Engineer: An aspartate on one helix of the target, a metal-binding protein from Alphaproteobacteria, takes hydrogen bonds from consecutive residues of our nanobody's CDR3.

The target sequence: MTTKPRLNICTTCTASNADAPSNPRHGQTLFDRMQELCATRDLPFDLKPVECLTNCKSGCSVALNGSGKWGYVYGNVDPESMIDDLCELASKYAESEKGIVAWRERPDALRRNVIARIPPLD

The starting nanobody: QVQLQESGGGLVQPGGSLRLSCAASGRNFRYATMSWFRQAPGKEREFVATAGPFKDKTFYADSVQGRFTVSRDNAKNTVYLQMNSLKPEDTAVYYCAINTSFTDPNRYDYWGQGTQVTVSS

The predicted pose of the binder on its target:
Amino acid sequence: MTTKPRLNICTTCTASNADAPSNPRHGQTLFDRMQELCATRDLPFDLKPVECLTNCKSGCSVALNGSGKWGYVYGNVDPESMIDDLCELASKYAESEKGIVAWRERPDALRRNVIARIPPLD
Amino acid sequence: QVQLQESGGGLVQPGGSLRLSCAASGRNFRYATMSWFRQAPGKEREFVATAGPFKDKTFYADSVQGRFTVSRDNAKNTVYLQMNSLKPEDTAVYYCAINTSFTDPNRYDYWGQGTQVTVSS
Repeated sequence: MTTKPRLNICTTCTASNADAPSNPRHGQTLFDRMQELCATRDLPFDLKPVECLTNCKSGCSVALNGSGKWGYVYGNVDPESMIDDLCELASKYAESEKGIVAWRERPDALRRNVIARIPPLD
Repeated sequence: QVQLQESGGGLVQPGGSLRLSCAASGRNFRYATMSWFRQAPGKEREFVATAGPFKDKTFYADSVQGRFTVSRDNAKNTVYLQMNSLKPEDTAVYYCAINTSFTDPNRYDYWGQGTQVTVSS
């Protein structure tokens, strides 16, 4: 039985395209909107809220990880315009055995938003 | 360029069966919702059935529940509608439609040209 991969969402980030911080933070808004989708849609990934202290200038930040898969950190995610793209990306990630989503297969809005990748454990 | 092509319509007697197909090209719709709508003469277009992208999620209008079965073949980028126990009130032009949005359940940006289904004795 394969555990679903996780989409980790930084709840304390400010969106990089925002003129000012918001209350709630842009990252919390992103998480809340994704959580609502996961509650009403049968999506192939889980959500986890995280506090991200290292990528504040490239917010909002998210990270994909899963057993046996490469990990990916994405930045500059806009909670108002990129939710559909993020859902598609996370779904492609979930169906990729090694977690690799080729550059040309990434949604256009997120194609160039990879900040880092992390090799799988072991 | 995206194109949706319906096929399988025709004339059938009441109680008969038809199987509609809609093949999509120009884009892979693996993660999209694929749906069937129909429009009878003088009526507004109405929802018939939906095939969601995950875990065989399907949903049907009350008027067809139990008689129609929607399915999809992701490798062929194709959605099907098996119509059994057809009634004269099922007479309509049937359209396939595709919604690529996760957030807007009514955003059907891609439509086929339609295929005529006529149920008459």

How does the rest of the binder sit?

Analyst: All structures and outcomes here are computed predictions, unconfirmed by experiment. Numbering runs sequentially along each chain, with no antibody scheme. That aspartate is target Asp84, held by binder Ser101, Phe102 and Thr103. CDR1 lies along target Ser91, Lys92 and Glu95, while CDR2 meets the target loop around Asp42.

Engineer: Is a mutant with p.Arg30His, p.Ser101Gly and p.Phe102Tyr predicted to bind more strongly?

Analyst: No, it appears to bind far more weakly than the parent, meaning the best design so far. In the parent, binder Arg30 forms a salt bridge with target Glu95, Ser101 bonds to Asp84, and Phe102 rests against target Leu43, Asp84, Cys87 and Glu88. The mutant cannot be placed reliably, and no single replacement can take the blame.

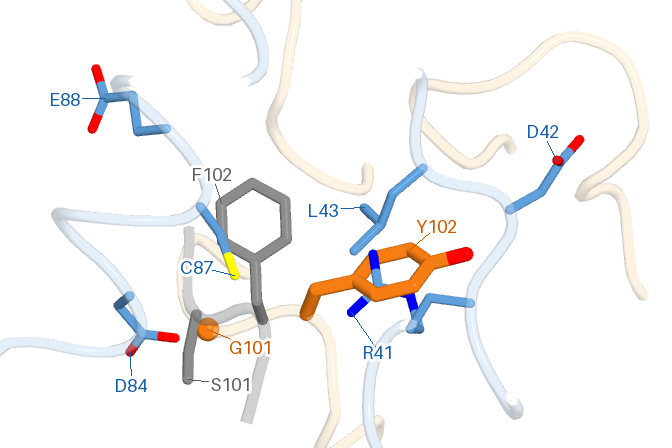
Binder p.Phe102Tyr and p.Ser101Gly overlaid on the parent's pose near target Leu43, Asp84 and Cys87, with old side chains gray, new ones orange and target residues blue. Each close-up shows one of several predicted models, with close polar atoms joined by dashes; the discussion ignores those that don't recur across predictions.

Engineer: Is p.Tyr31Gln expected to keep, gain or lose binding?

Analyst: It is likely to lose binding. In CDR1, Tyr31 lies against target Ser91, Lys92 and Glu95 and hydrogen-bonds to Glu95. Glutamine's contacts are uncertain, but a flexible polar chain may cover this helix less well than a ring.

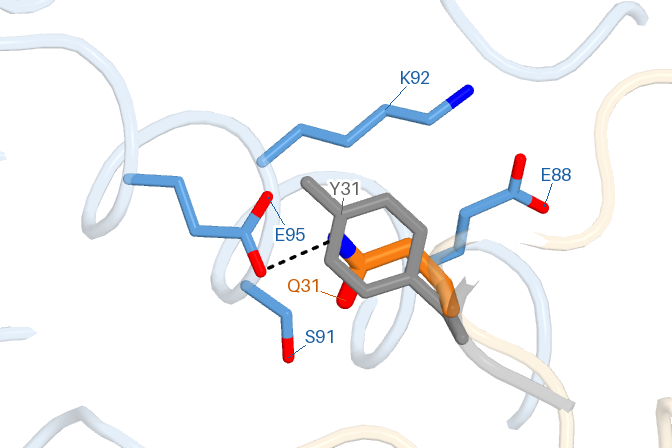
Binder p.Tyr31Gln beside target Ser91, Lys92 and Glu95.

Engineer: Could p.Phe102Tyr alone boost predicted affinity?

Analyst: No, it likely reduces binding sharply. Phe102 bonds through its backbone to target Arg41 and Asp84, with its ring beside nonpolar Leu43 and Cys87. No dependable arrangement emerges for tyrosine, so I can only infer that its added hydroxyl lacks room or a bonding partner.

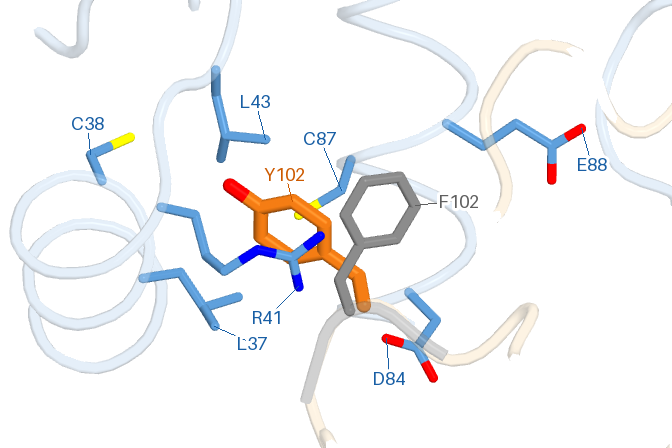
Binder p.Phe102Tyr overlaid on the parent's pose among target Leu37, Leu43 and Cys87.

Engineer: Assume p.Thr33Asp, p.Pro53Ala and p.Lys55Gly are introduced. Is binding predicted to drop?

Analyst: Yes, it is predicted to drop. Binder Thr33 only grazes target Arg41, Pro53 has no lasting contact, and Lys55 pairs with target Asp42. Removing that charge pair or loosening CDR2 could be responsible, but the mutant's placement is unresolved.

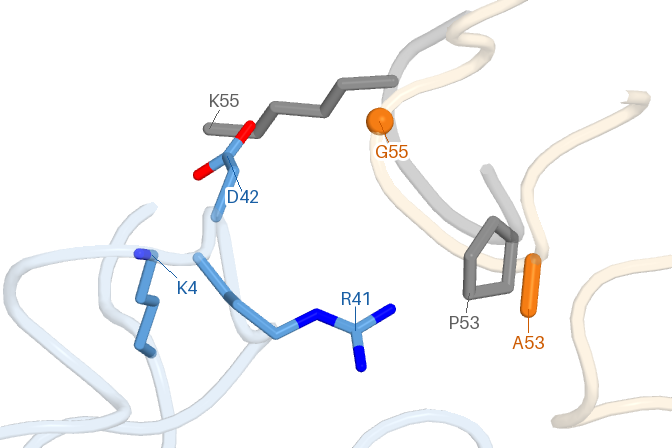
Binder p.Lys55Gly and p.Pro53Ala with target Lys4, Arg41 and Asp42.

Engineer: Are p.Phe54Val and p.Thr103Ser together predicted to strengthen binding?

Analyst: No, binding appears much weaker. Phe54 in CDR2 covers target Leu43, Pro44 and Ser91, and Thr103 in CDR3 touches target Leu37 and Ile83. Both replacements remove nonpolar surface, a plausible cost, though the new contacts cannot be trusted.

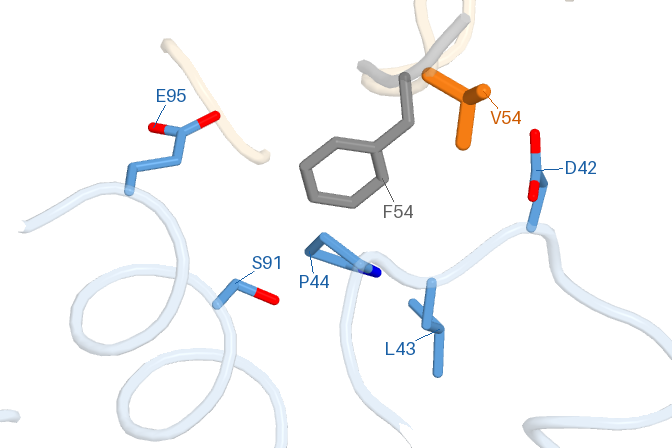
Binder p.Phe54Val overlaid on the parent's pose near target Leu43, Pro44 and Ser91.

Engineer: Should we expect p.Tyr31Val to keep, gain or lose binding?

Analyst: It is likely to gain binding. Valine gives up the bond to target Glu95, keeps Ser91 and Lys92, and reaches Glu88. Binder Arg27 gains a salt bridge to target Glu88, and Arg30 gains one to target Glu105 along with contact at Lys92. A compact nonpolar residue may let CDR1 settle better. This mutant becomes the parent.

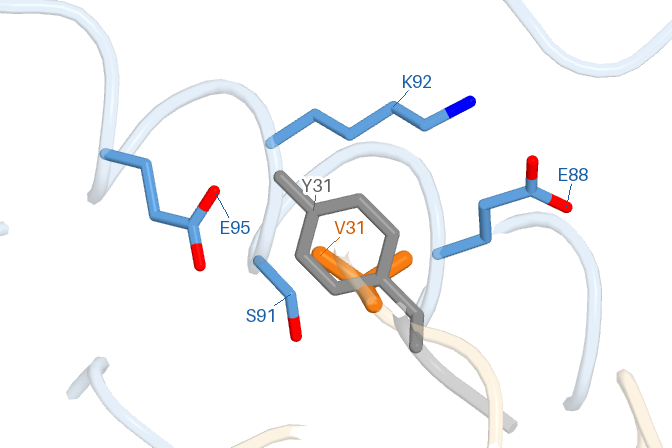
Binder p.Tyr31Val beside target Glu88, Ser91, Lys92 and Glu95.

Engineer: Could p.Asn28Ser with p.Thr33Asp raise modelled affinity?

Analyst: No, binding likely stays level. In CDR1, either residue at 28 just brushes target Lys92, and neither at 33 holds a contact. Binder Phe54 loses touch with target Leu43 at no evident net cost. The parent stays.

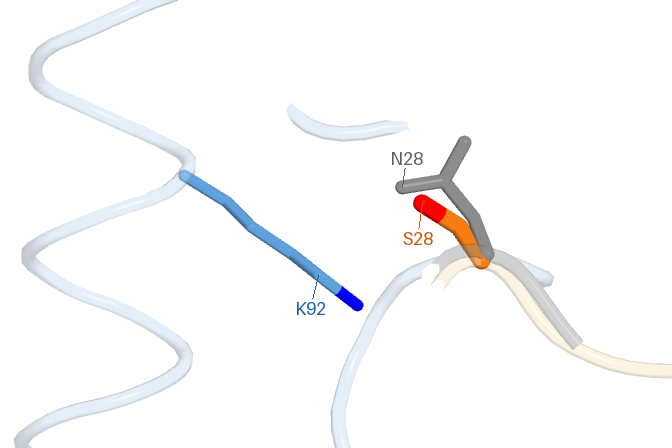
Binder p.Asn28Ser near target Lys92.

Engineer: With p.Lys55Gly and p.Pro105Arg, is binding predicted to fall?

Analyst: Yes, it is predicted to fall steeply. Neither Lys55 in CDR2 nor Pro105 in CDR3 steadily engages the target in this parent, and the mutant has no clear placement, so contacts do not explain the loss.

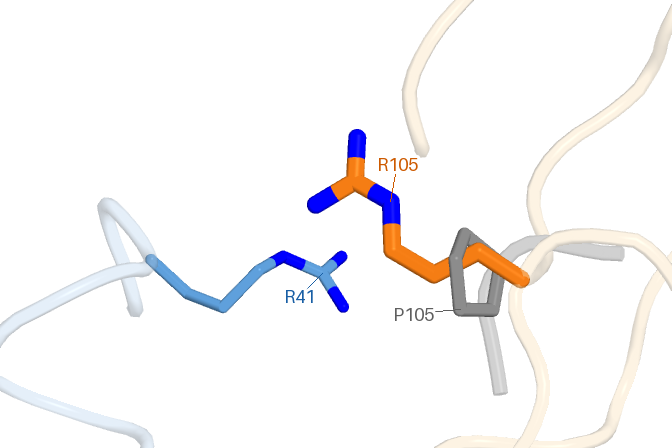
Binder p.Pro105Arg overlaid on the parent's pose near target Arg41.

Engineer: Is the mutant with p.Val31Tyr and p.Phe54Arg predicted to bind more tightly?

Analyst: No, it appears far weaker, with no reliable bound structure. It undoes the valine replacement and puts a charge where binder Phe54 meets target Leu43, Pro44 and Ser91, a largely nonpolar patch. Either change could contribute.

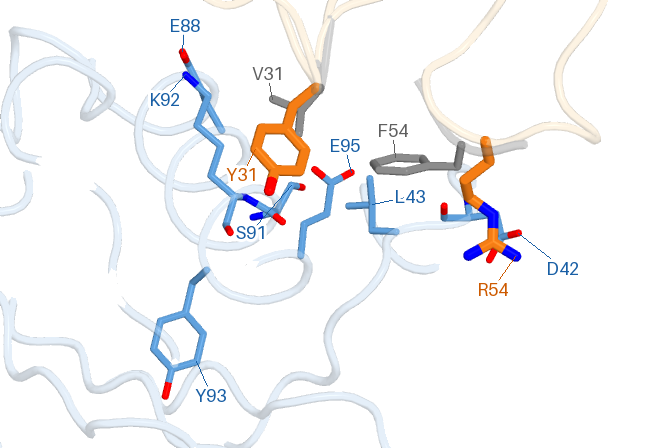
Binder p.Val31Tyr and p.Phe54Arg overlaid on the parent's pose near target Leu43, Ser91 and Lys92.

Engineer: What is expected of binding with p.Arg30Lys, p.Phe54Tyr and p.Phe102Val?

Analyst: A large loss is likely. Lysine may not reproduce binder Arg30's bridges to both target Glu95 and Glu105, tyrosine adds a hydroxyl near target Pro44, and valine removes the ring beside target Cys87. The mutant's geometry is too uncertain to separate these possibilities.

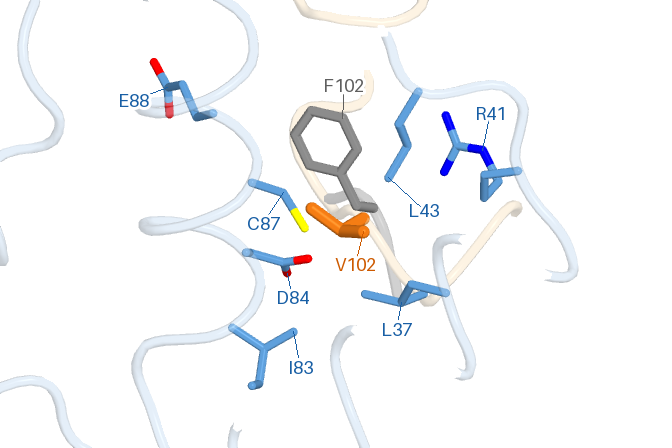
Binder p.Phe102Val overlaid on the parent's pose among target Leu43, Cys87 and Glu88.

Engineer: Could p.Thr33Asp, p.Pro105Arg and p.Asn106Tyr boost predicted binding?

Analyst: Yes, they likely boost it. Binder Asp33 now lightly touches the oppositely charged target Arg41, while CDR3 positions 105 and 106 make no stable contact before or after. That explains little, and none earns individual credit. All three pass into the new parent.

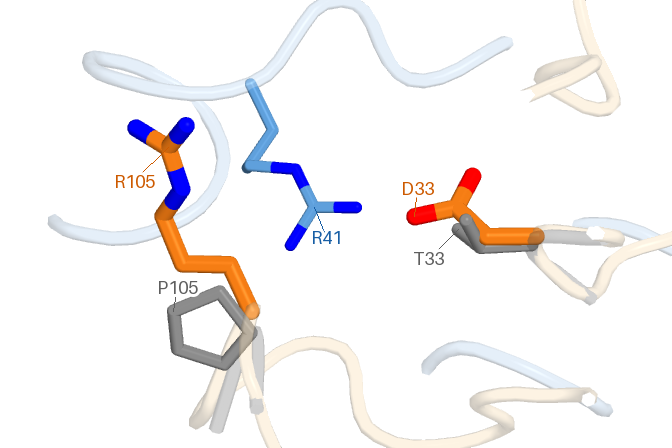
Binder p.Pro105Arg and p.Thr33Asp near target Arg41.

Engineer: Suppose we add p.Asn28Ser and p.Arg30Tyr. Is binding predicted to drop?

Analyst: No, it is predicted to rise. Position 28 trades a backbone hydrogen bond with target Lys92 for a hydrogen bond with target Glu105. Tyr30 gives up arginine's salt bridges but lies against target Lys92 and Glu95, perhaps relieving repulsion from that lysine. Elsewhere, binder Lys57 gains a salt bridge to target Asp42, and Val31 leaves target Glu88. Both replacements join the parent.

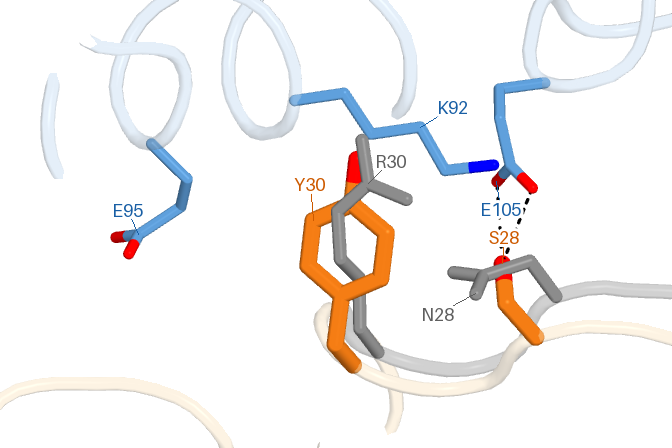
Binder p.Arg30Tyr and p.Asn28Ser with target Lys92, Glu95 and Glu105.

Engineer: Is stronger binding predicted with p.Phe54His, p.Phe102Val and p.Thr103Ser?

Analyst: No, it appears much weaker. In this parent, Phe54 meets target Pro44, Ser91 and Glu95, while Phe102 and Thr103 cover the nonpolar residues around target Asp84. Each replacement is smaller or more polar, which may erode that fit, although the mutant finds no convincing position.

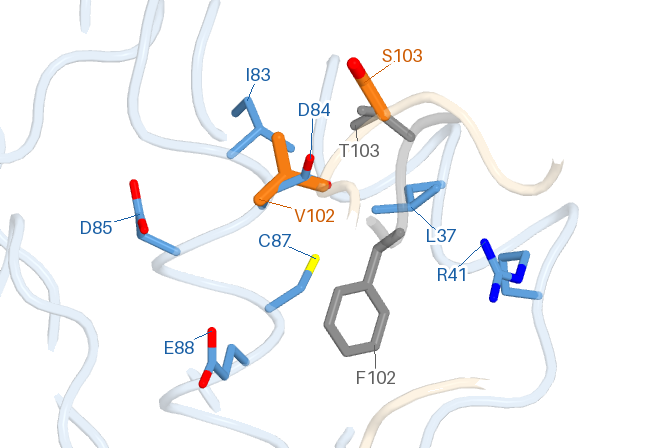
Binder p.Phe102Val and p.Thr103Ser overlaid on the parent's pose near target Leu37, Ile83, Asp84 and Cys87.

Engineer: Are p.Asp33Ser, p.Phe54Leu and p.Thr103Val expected to keep, gain or lose binding?

Analyst: They are likely to lose a great deal. Serine removes the charge near target Arg41, leucine lacks the flat ring, and valine matches threonine's shape without the hydroxyl that bonds to target Asp84. The new contacts are unknown, but nonpolar bulk alone may not suffice.

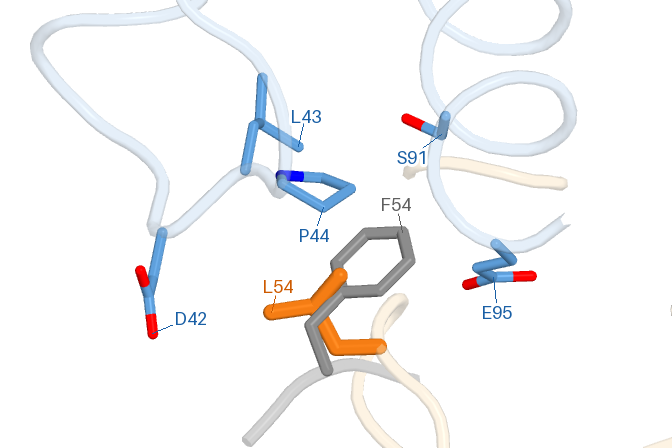
Binder p.Phe54Leu near target Pro44, Ser91 and Glu95.

Engineer: Could p.Lys57Phe improve computed affinity?

Analyst: No, it likely reduces binding greatly. Lys57 in CDR2 lies against target Asp42 and forms a salt bridge with it, whereas phenylalanine makes no persistent contact. This lone replacement suggests that the charge pair matters.

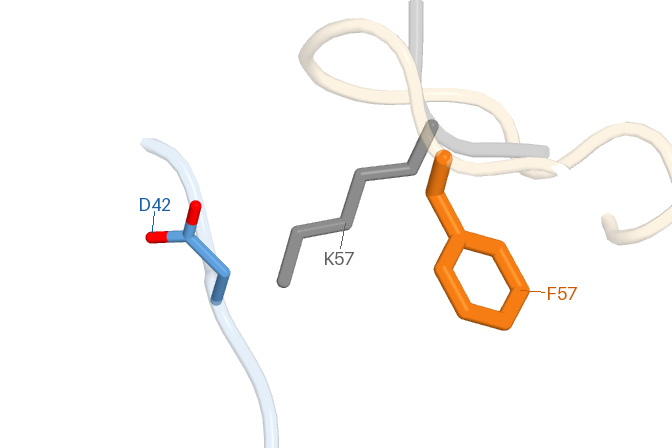
Binder p.Lys57Phe near target Asp42.

Engineer: Assume p.Val31Tyr is introduced alone. Is binding predicted to drop?

Analyst: Yes, a large drop is predicted. Valine touches target Ser91 and Lys92; tyrosine touches Glu88 and Lys92 and hydrogen-bonds to Glu88. Binder Asp56 and Phe102 gain contacts, but Ser28 loses target Glu105, Lys55 loses its bridge to target Asp42, and Lys57 no longer rests against that aspartate. The bulky ring may shift the binder away from more valuable contacts.

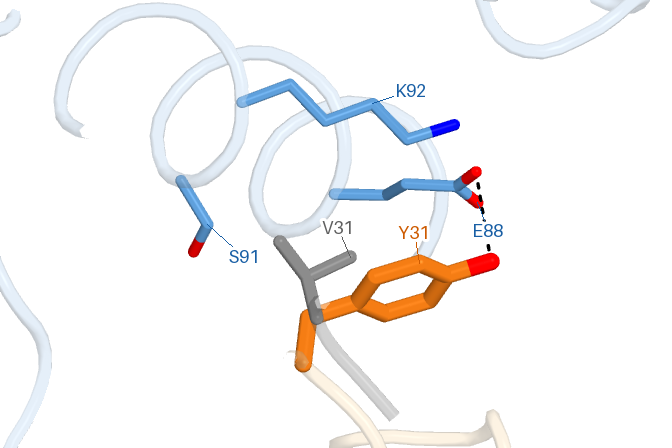
Binder p.Val31Tyr beside target Glu88, Ser91 and Lys92.

Engineer: Which design comes out best overall?

Analyst: The one carrying p.Asn28Ser, p.Arg30Tyr, p.Tyr31Val, p.Thr33Asp, p.Pro105Arg and p.Asn106Tyr. It is predicted to bind far better than the start, with moderate confidence in its interface.

Its sequence: QVQLQESGGGLVQPGGSLRLSCAASGRSFYVADMSWFRQAPGKEREFVATAGPFKDKTFYADSVQGRFTVSRDNAKNTVYLQMNSLKPEDTAVYYCAINTSFTDRYRYDYWGQGTQVTVSS

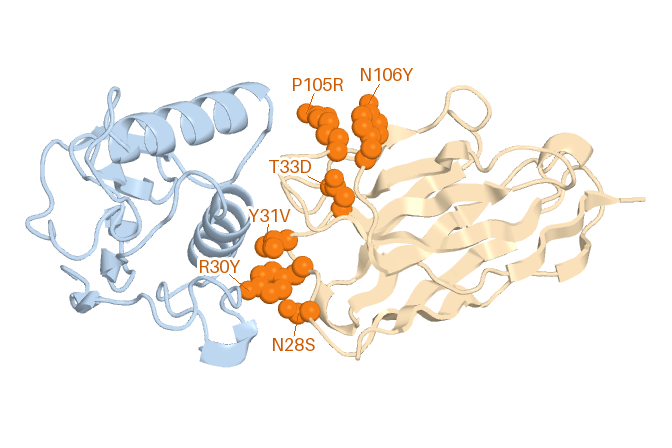
The whole final complex, with the target pale blue, the binder pale orange and side chains that differ from the start as orange spheres.

Engineer: What does this target want from a binder?

Analyst: The predictions favor a CDR3 that hydrogen-bonds to target Asp84 through Ser101, Thr103 and the Phe102 backbone, with an unsubstituted ring against target Leu43 and Cys87. In CDR2 they favor positive charge facing target Asp42, most clearly Lys57, and Phe54 over target Pro44, though Phe54, Lys55, Ser101 and Thr103 change only in combinations. In CDR1 they favor compact Val31 against the helix, with Ser28 and Tyr30 as a pair reaching target Glu105, Lys92 and Glu95. They argue against tyrosine or glutamine at 31, tyrosine at 102, and trading the charge at 57 for a nonpolar ring.